User: The target is a DUF6456 domain-containing protein from Roseobacteraceae.

Target sequence: MTLARRRNKDGSYFLTRALVDAGNRFHDDFEIAQTVRPDGFTREDWLRCASGTVLSGGNERQQLLIERVAATLRDLGPELSDISLRCCCYLDGLELSEQSLGWSARSGKVVLRIALQRLKRYYESHIGVENGRIG

Starting minibinder: SELERQIAENKHLVVSSGLIMPEIAAEYKELSSDEQKELYMEVYEDIKQAKENAIARVKALTAELAAQ

In silico complex, binder last:
Amino acid sequence: MTLARRRNKDGSYFLTRALVDAGNRFHDDFEIAQTVRPDGFTREDWLRCASGTVLSGGNERQQLLIERVAATLRDLGPELSDISLRCCCYLDGLELSEQSLGWSARSGKVVLRIALQRLKRYYESHIGVENGRIG
Amino acid sequence: SELERQIAENKHLVVSSGLIMPEIAAEYKELSSDEQKELYMEVYEDIKQAKENAIARVKALTAELAAQ
């Protein structure tokens, strides 16, 4: 994530390591879920999950992989899911994402940081359960 | 249709932009840096403008669809 190298005027990173790690975990969960299908699911498919749509896998294991990502998207809501999918999962650069969303060059990084803070809090709230089950 | 897809996309942008704005305002209150406060104020206004633009696009696209 190119934004992970961006610095503030005082030399501190714009994104903390914890925020970068949250984005990387979201990306990793997404990549595993995409293996359910040869070409994966589209961004639009996943974005609909933020509003409650259920994507179907071919078996219970595949459905669990899909649900891990879908539950994260429901927590983000439709407002934060789109930028998160674009930047963390489909790896569309931040500039392309801003163009697609009609935002200025400075807006994407702020909205993405808010999304990453939400992801971090989500993962912290579920860390004991998911870590125990993943092993 | 493509027009229907674009209308739906822009309606989604209207709703999401409206929900993002209070998130920006809430984070603004937590900032300690003048640099970050200025950035967040600018981004808040940008997202507000993007919402208004999406509303206008919904109106225009809906009129275009009705003319077909």

All structures and binding changes here are computed predictions, not measurements.

Does E35T/E42D tighten or loosen the complex?

Reply: It loosens the modelled complex, so the starting design stays. On the binder's second helix, Thr35 still touches target Lys9 but loses the hydrogen bond Glu35 makes to its backbone. Binder Asp42 keeps the salt bridge to target Arg106. Threonine's shorter reach may matter, though the two mutations cannot be judged separately.

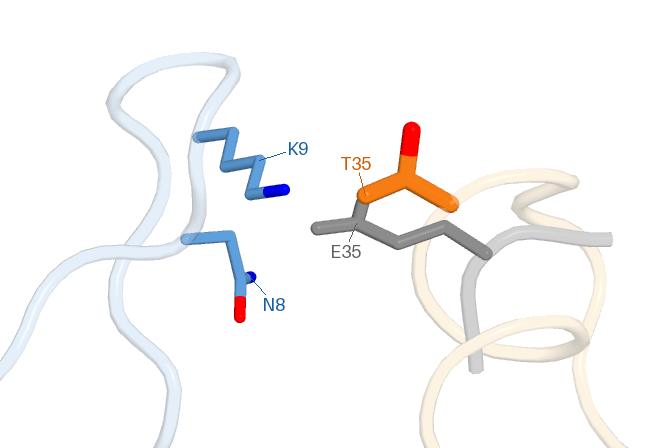
E35T beside target Asn8 and Lys9, with the old side chain gray, the new one orange and target residues blue. Each close-up shows one of several predicted models, with close polar atoms joined by dashes; the text goes by what most predictions agree on, which may be fewer bonds.

User: True or false: H12Y/I24V changes binding very little.

Reply: False; predicted binding improves, and both mutations carry forward. On the first helix, binder His12 only grazes target Leu47 and Asp82, whereas the longer Tyr12 hydrogen-bonds to Asp82. Binder Val24 rests against target Ile114 just as isoleucine does, which makes the new bond the likelier explanation.

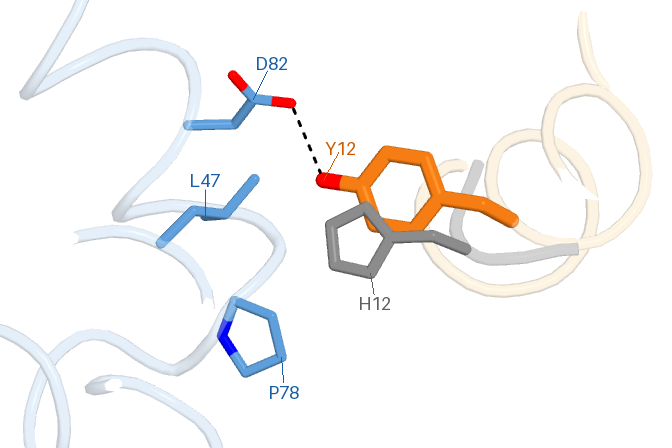
H12Y near target Leu47, Pro78 and Asp82.

User: Say what L13F/I47L does to the interaction.

Reply: It loosens the predicted interaction and is dropped. Binder Phe13 keeps leucine's contact with target Leu101 and adds Gly102, while binder Leu47 still meets target Trp103. These contacts do not explain the decline.

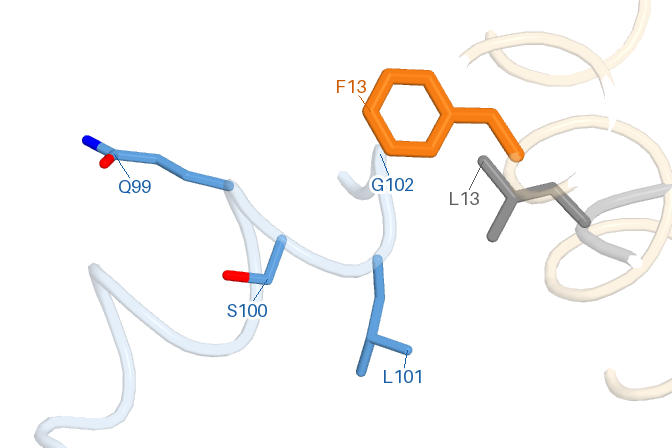
L13F beside target Ser100, Leu101 and Gly102.

User: Does Q36T/L39Q make the complex tighter or looser?

Reply: Much looser in the model, so neither mutation stays. Binder Gln36 hydrogen-bonds to target Asn8 and Arg113, which Thr36 hardly reaches. Binder Leu39 lies against target Arg106, Lys109 and Val110, and the polar Gln39 gives up that packing. Binder Tyr40 also stops leaning on target Arg113. This patch plausibly prefers a nonpolar residue at 39, but either mutation could contribute.

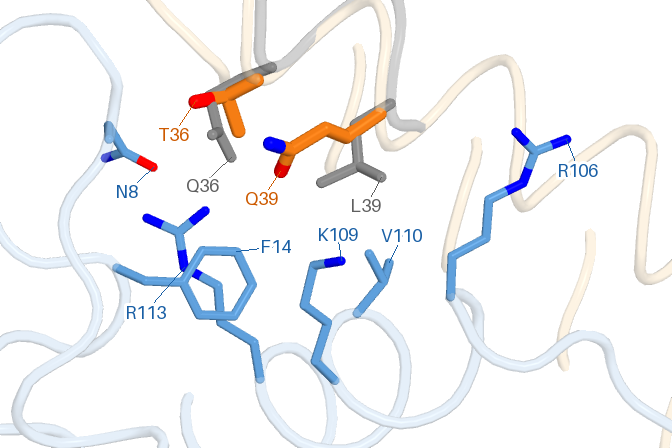
Q36T/L39Q among target Asn8, Phe14, Arg106, Lys109, Val110 and Arg113.

User: True or false: compared with the best design so far, E23H/Q36E makes little difference.

Reply: False; computed binding improves, and both mutations are kept. Binder Glu23 forms a salt bridge with target Arg118 but sits near the like-charged Glu79. His23 gives up that bridge, hydrogen-bonds to target Glu79 and nestles against it and Leu80. Binder Glu36 trades glutamine's hydrogen bonds for a salt bridge with target Arg113. Better charge matching at either site, or both, probably accounts for the gain.

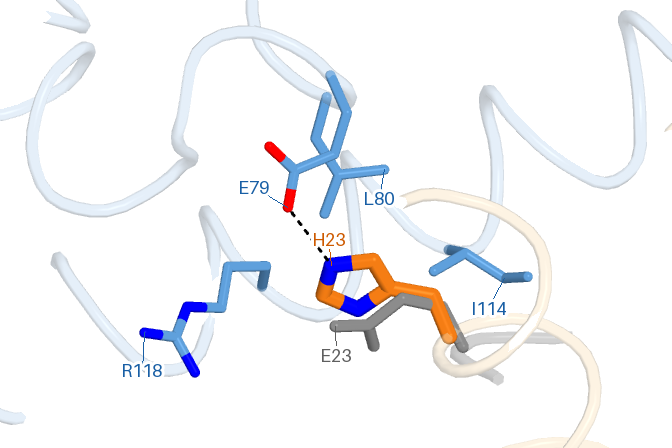
E23H with target Glu79, Leu80, Ile114 and Arg118.

User: What does Y12F/E36L do to the interaction?

Reply: Nothing notable; the predicted interaction holds, and the best design so far stays. Binder Phe12 loses the hydrogen bond to target Asp82 but keeps its packing and adds Pro78. Binder Leu36 exchanges the salt bridge for contact with target Phe14, and binder Glu27 pairs with target Arg121. The new contacts may offset the lost ones.

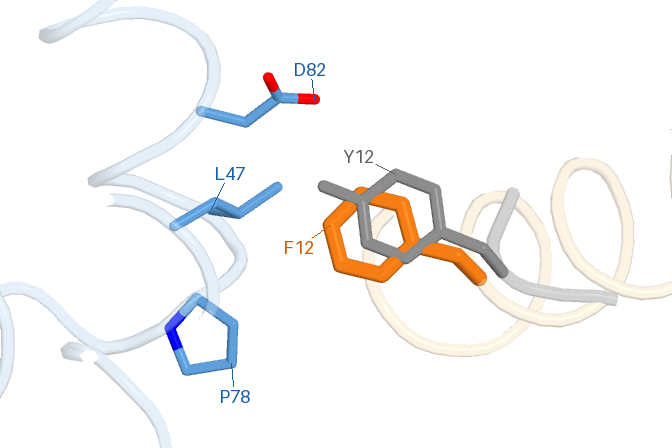
Y12F near target Leu47, Pro78 and Asp82.

User: In the model, does E35D/A50I tighten or loosen the complex?

Reply: It loosens the modelled complex and is set aside. The binder's shorter Asp35 largely lets go of target Lys9. Binder Ile50 presses on target Trp103, which alanine only brushes, while nearby binder Asp46 loses some contact with target Ser104 and pairs with Arg106. Bulk at 50 may shift the helix along this target loop.

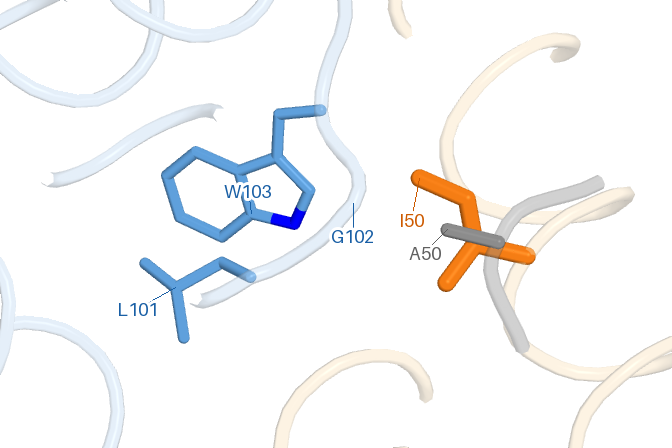
A50I beside target Leu101, Gly102 and Trp103.

User: True or false: L13P/H23N leaves binding much as it is.

Reply: False; predicted binding deteriorates sharply, and the design is discarded. It cannot be placed reliably on the target, so its contacts are unknown. The mutations replace binder Leu13, which touches target Leu101, and binder His23, which engages target Glu79 and Leu80. Proline lacks the backbone NH that a helix needs, so a disrupted first helix is a reasonable guess.

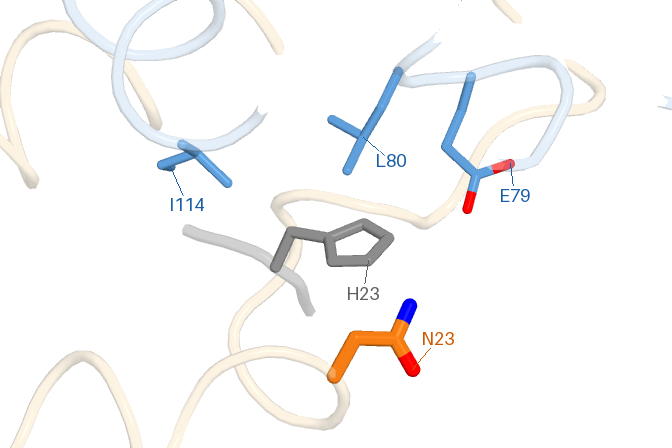
H23N, overlaid on the earlier design's pose, near target Glu79, Leu80 and Ile114.

User: Say how H23Y/E42W affects the interaction.

Reply: The computed interaction holds, and the pair is not adopted. Binder Tyr23 loses histidine's hydrogen bond but still covers target Glu79 and Leu80, and reaches Ile114. Binder Trp42 replaces a salt bridge with packing along target Ser104, Ala105 and Arg106. Broad aromatic surfaces seem able to compensate for polar contacts here.

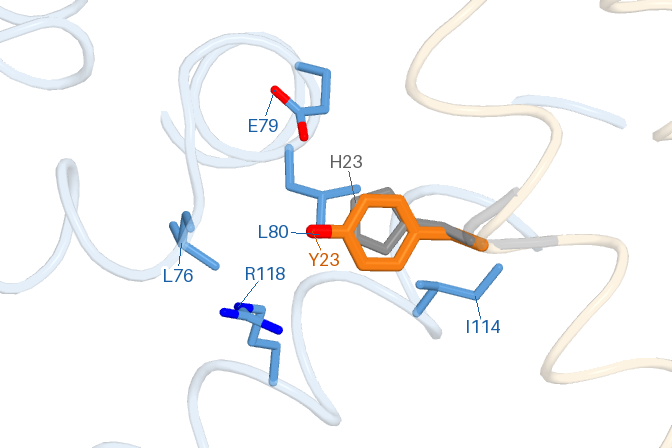
H23Y among target Leu76, Glu79, Leu80, Ile114 and Arg118.

User: Is the complex tighter or looser with S16R/D46Q?

Reply: It is predicted to be looser, so both are dropped. Binder Asp46 sits against target Trp103 and hydrogen-bonds to Ser104 and Ser107; the longer, neutral Gln46 retains only the Ser107 bond. Binder Arg16 lies along target Pro78 and Glu79, where serine makes little contact, but forms no salt bridge. Either larger side chain may fit poorly.

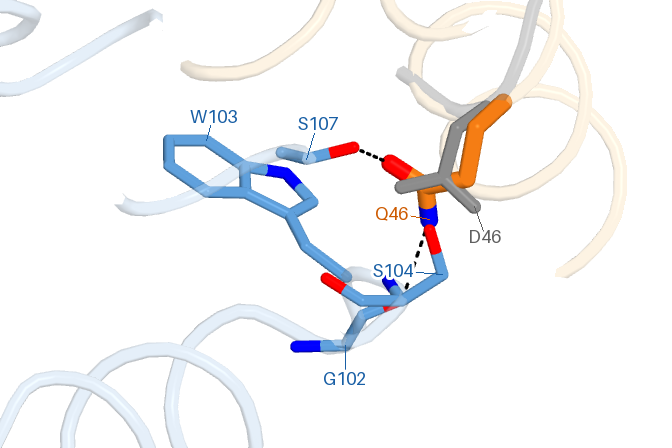
D46Q beside target Trp103, Ser104 and Ser107.

User: True or false: I20V/E27K hardly alters binding.

Reply: False; modelled binding deteriorates, and neither is kept. Binder Val20 touches the same target residues as isoleucine, Glu79, Trp103 and Val111, but may fill the space less fully. Binder Lys27 stays on target Ile114 and adds a hydrogen bond to Gln117, yet brings positive charge toward an arginine-rich helix. Binder Val24 also slips off target Ile114.

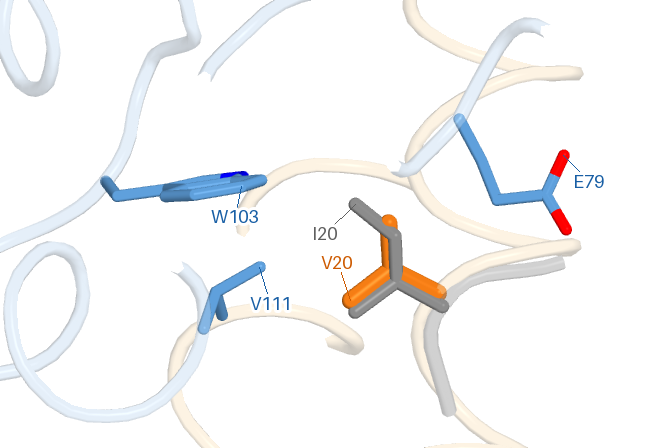
I20V with target Glu79, Trp103 and Val111.

User: What happens to the interaction with E9D/L19Y?

Reply: It loosens greatly in the prediction, and the design is rejected. Binder Asp9 loses glutamate's already faint contact with target Ser100. Binder Tyr19 extends beyond leucine's contact with target Glu79 onto Leu80, while binder His23 loses its hold on both. The larger ring may crowd out its neighbor one helical turn away.

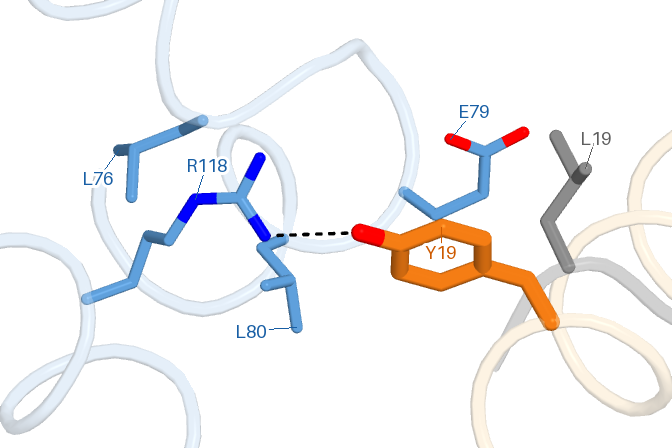
L19Y near target Leu76, Glu79, Leu80 and Arg118.

User: Does H23L/D46H tighten or loosen the complex?

Reply: It loosens the computed complex, so the best design so far stands. Binder Leu23 keeps target Leu80 but loses Glu79, to which its side chain cannot hydrogen-bond. Binder His46 still bonds to target Ser104 but lacks aspartate's links to Ser107 and Trp103, and binder Ile47 also leaves that tryptophan. Either site could be responsible.

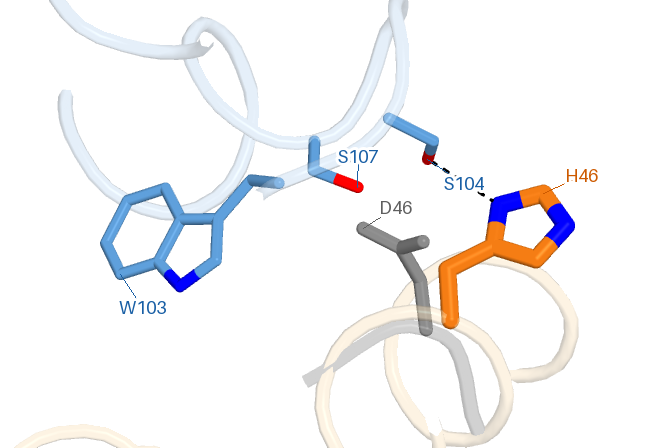
D46H beside target Trp103, Ser104 and Ser107.

User: True or false: E27S/Y40F changes binding very little.

Reply: True, by prediction, and the mutations are not carried forward. Binder Ser27 still touches target Ile114. Binder Phe40 loses tyrosine's hydrogen bond to target Arg113, but its ring lies against that residue and stays on Val110 and Ile114. The ring appears to matter more than the hydroxyl.

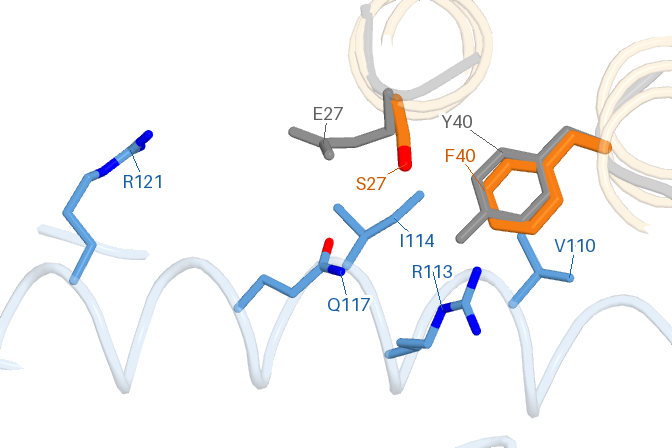
E27S/Y40F with target Val110, Arg113, Ile114, Gln117 and Arg121.

User: Say what E27A/D46G does to the interaction.

Reply: Nothing notable in the model, so the best design so far remains. Binder Ala27 keeps the contact with target Ile114. Binder Gly46 gives up aspartate's hydrogen bonds and scarcely reaches target Ser104, and the contacts do not show why that is tolerated. Perhaps those bonds only just repay the cost of taking aspartate out of water. If glutamine and histidine hurt here, bulk is a likelier reason than lost bonds.

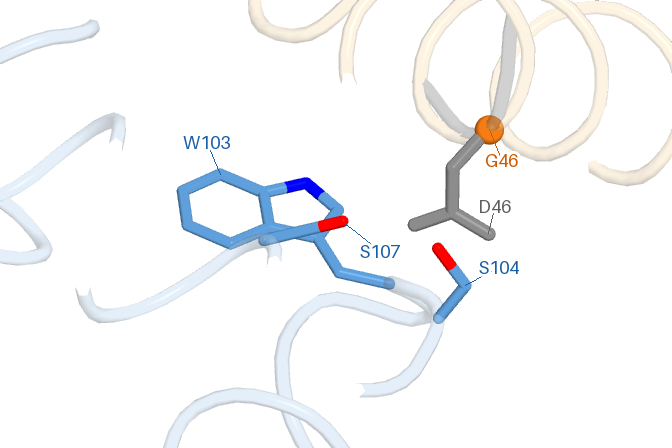
D46G near target Trp103, Ser104 and Ser107.

User: Does the complex tighten or loosen with E9W/A50W?

Reply: It is predicted to loosen, and both are left behind. The old side chains make little contact, whereas binder Trp9 reaches target Leu101, and binder Trp50 bonds to the backbone of target Gly102 and spreads over Trp103, Ser104 and Ser107. However, binder Leu13 loses target Leu101, and binder Asp46 loses some contact with target Ser104. The tryptophans seem to compete with residues already in place.

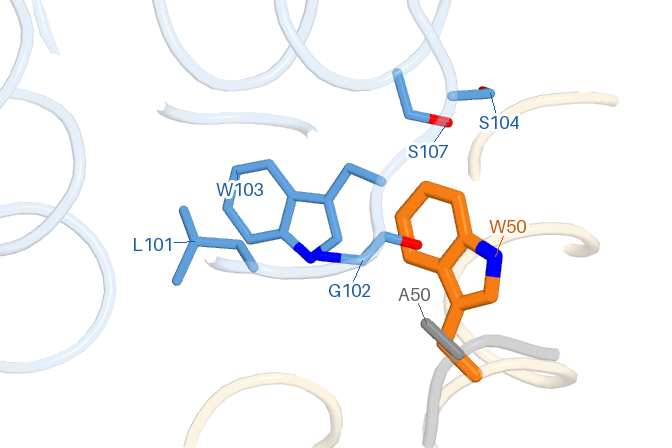
A50W among target Gly102, Trp103, Ser104 and Ser107.

User: True or false: E36W/Y40D has little effect on binding.

Reply: False; predicted binding deteriorates, so the pair is dropped. Binder Trp36 touches target Asn8 and gives up the salt bridge to Arg113. Binder Asp40 now pairs with that arginine, but lacks tyrosine's packing against target Val110 and Ile114. A charge pair probably cannot replace a ring over this hydrophobic patch, though Trp36 may share the blame.

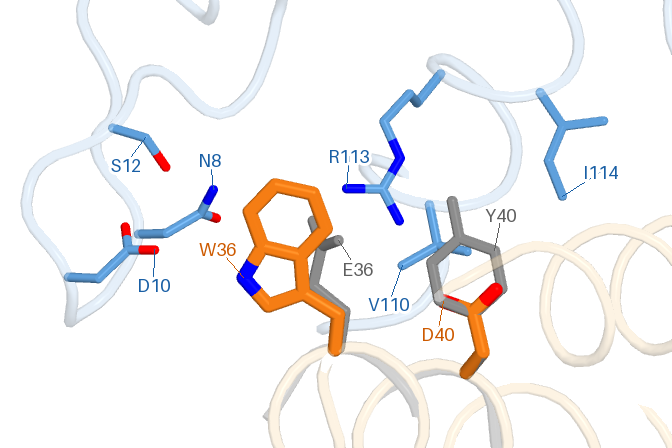
E36W/Y40D with target Asn8, Val110, Arg113 and Ile114.

User: How does E36D/A56E affect the interaction?

Reply: The modelled interaction holds, and neither mutation is adopted. Binder Asp36, though shorter than glutamate, still forms the salt bridge with target Arg113. Binder position 56 has no lasting target contact as either alanine or glutamate.

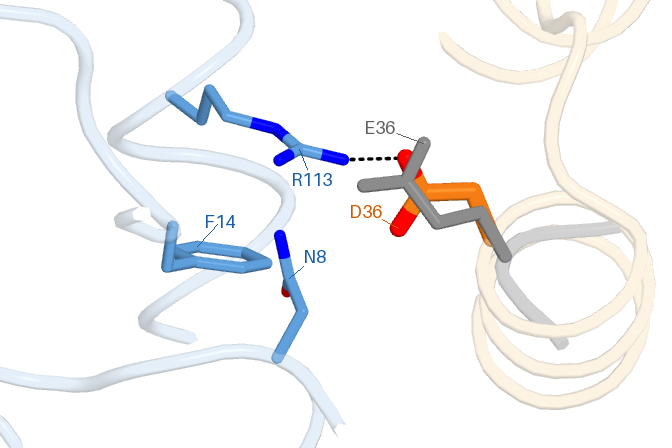
E36D near target Asn8, Phe14 and Arg113.

User: Which design is best overall?

Reply: The one carrying H12Y/E23H/I24V/Q36E, which is predicted to bind far better than the start and has a confidently modelled interface.

Final sequence: SELERQIAENKYLVVSSGLIMPHVAAEYKELSSDEEKELYMEVYEDIKQAKENAIARVKALTAELAAQ

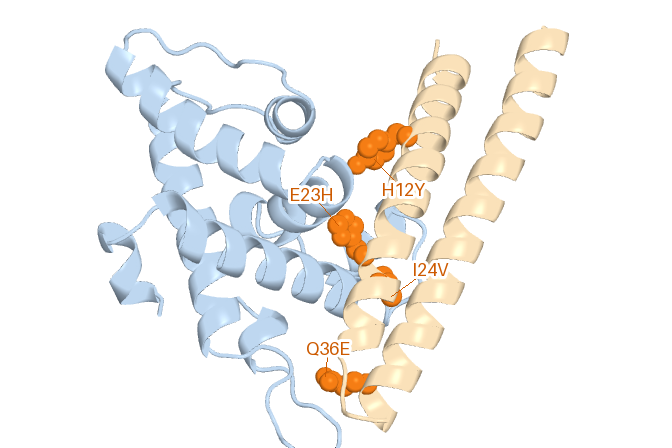
The whole final complex, with the target pale blue, the binder pale orange and side chains that differ from the start as orange spheres.

User: What does this target want from a binder?

Reply: The predictions favor two helices with a nonpolar center and well-matched polar edges, although paired mutations leave individual roles inferred. At the center, binder Ile20 and Ile47 meet target Trp103, while binder Val24, Leu39, Val43 and an aromatic ring at 40 cover the patch around target Val110 and Ile114. Leucines suit binder positions 13 and 19.

At the edges, the model favors an aromatic residue at binder position 12 beside target Asp82, histidine or tyrosine at 23 against target Glu79 and Leu80, and an acidic residue at 36 facing target Arg113, though leucine is tolerated there. Binder position 27 accepts small residues, 42 accepts glutamate or tryptophan, and 46 fares best as aspartate or glycine.

The predictions argue against proline within the first helix, negative charge at 23, polar replacements for Leu39, loss of the ring at 40, and extra bulk at 19, 46 or 50, where a larger side chain can cost its neighbors their contacts.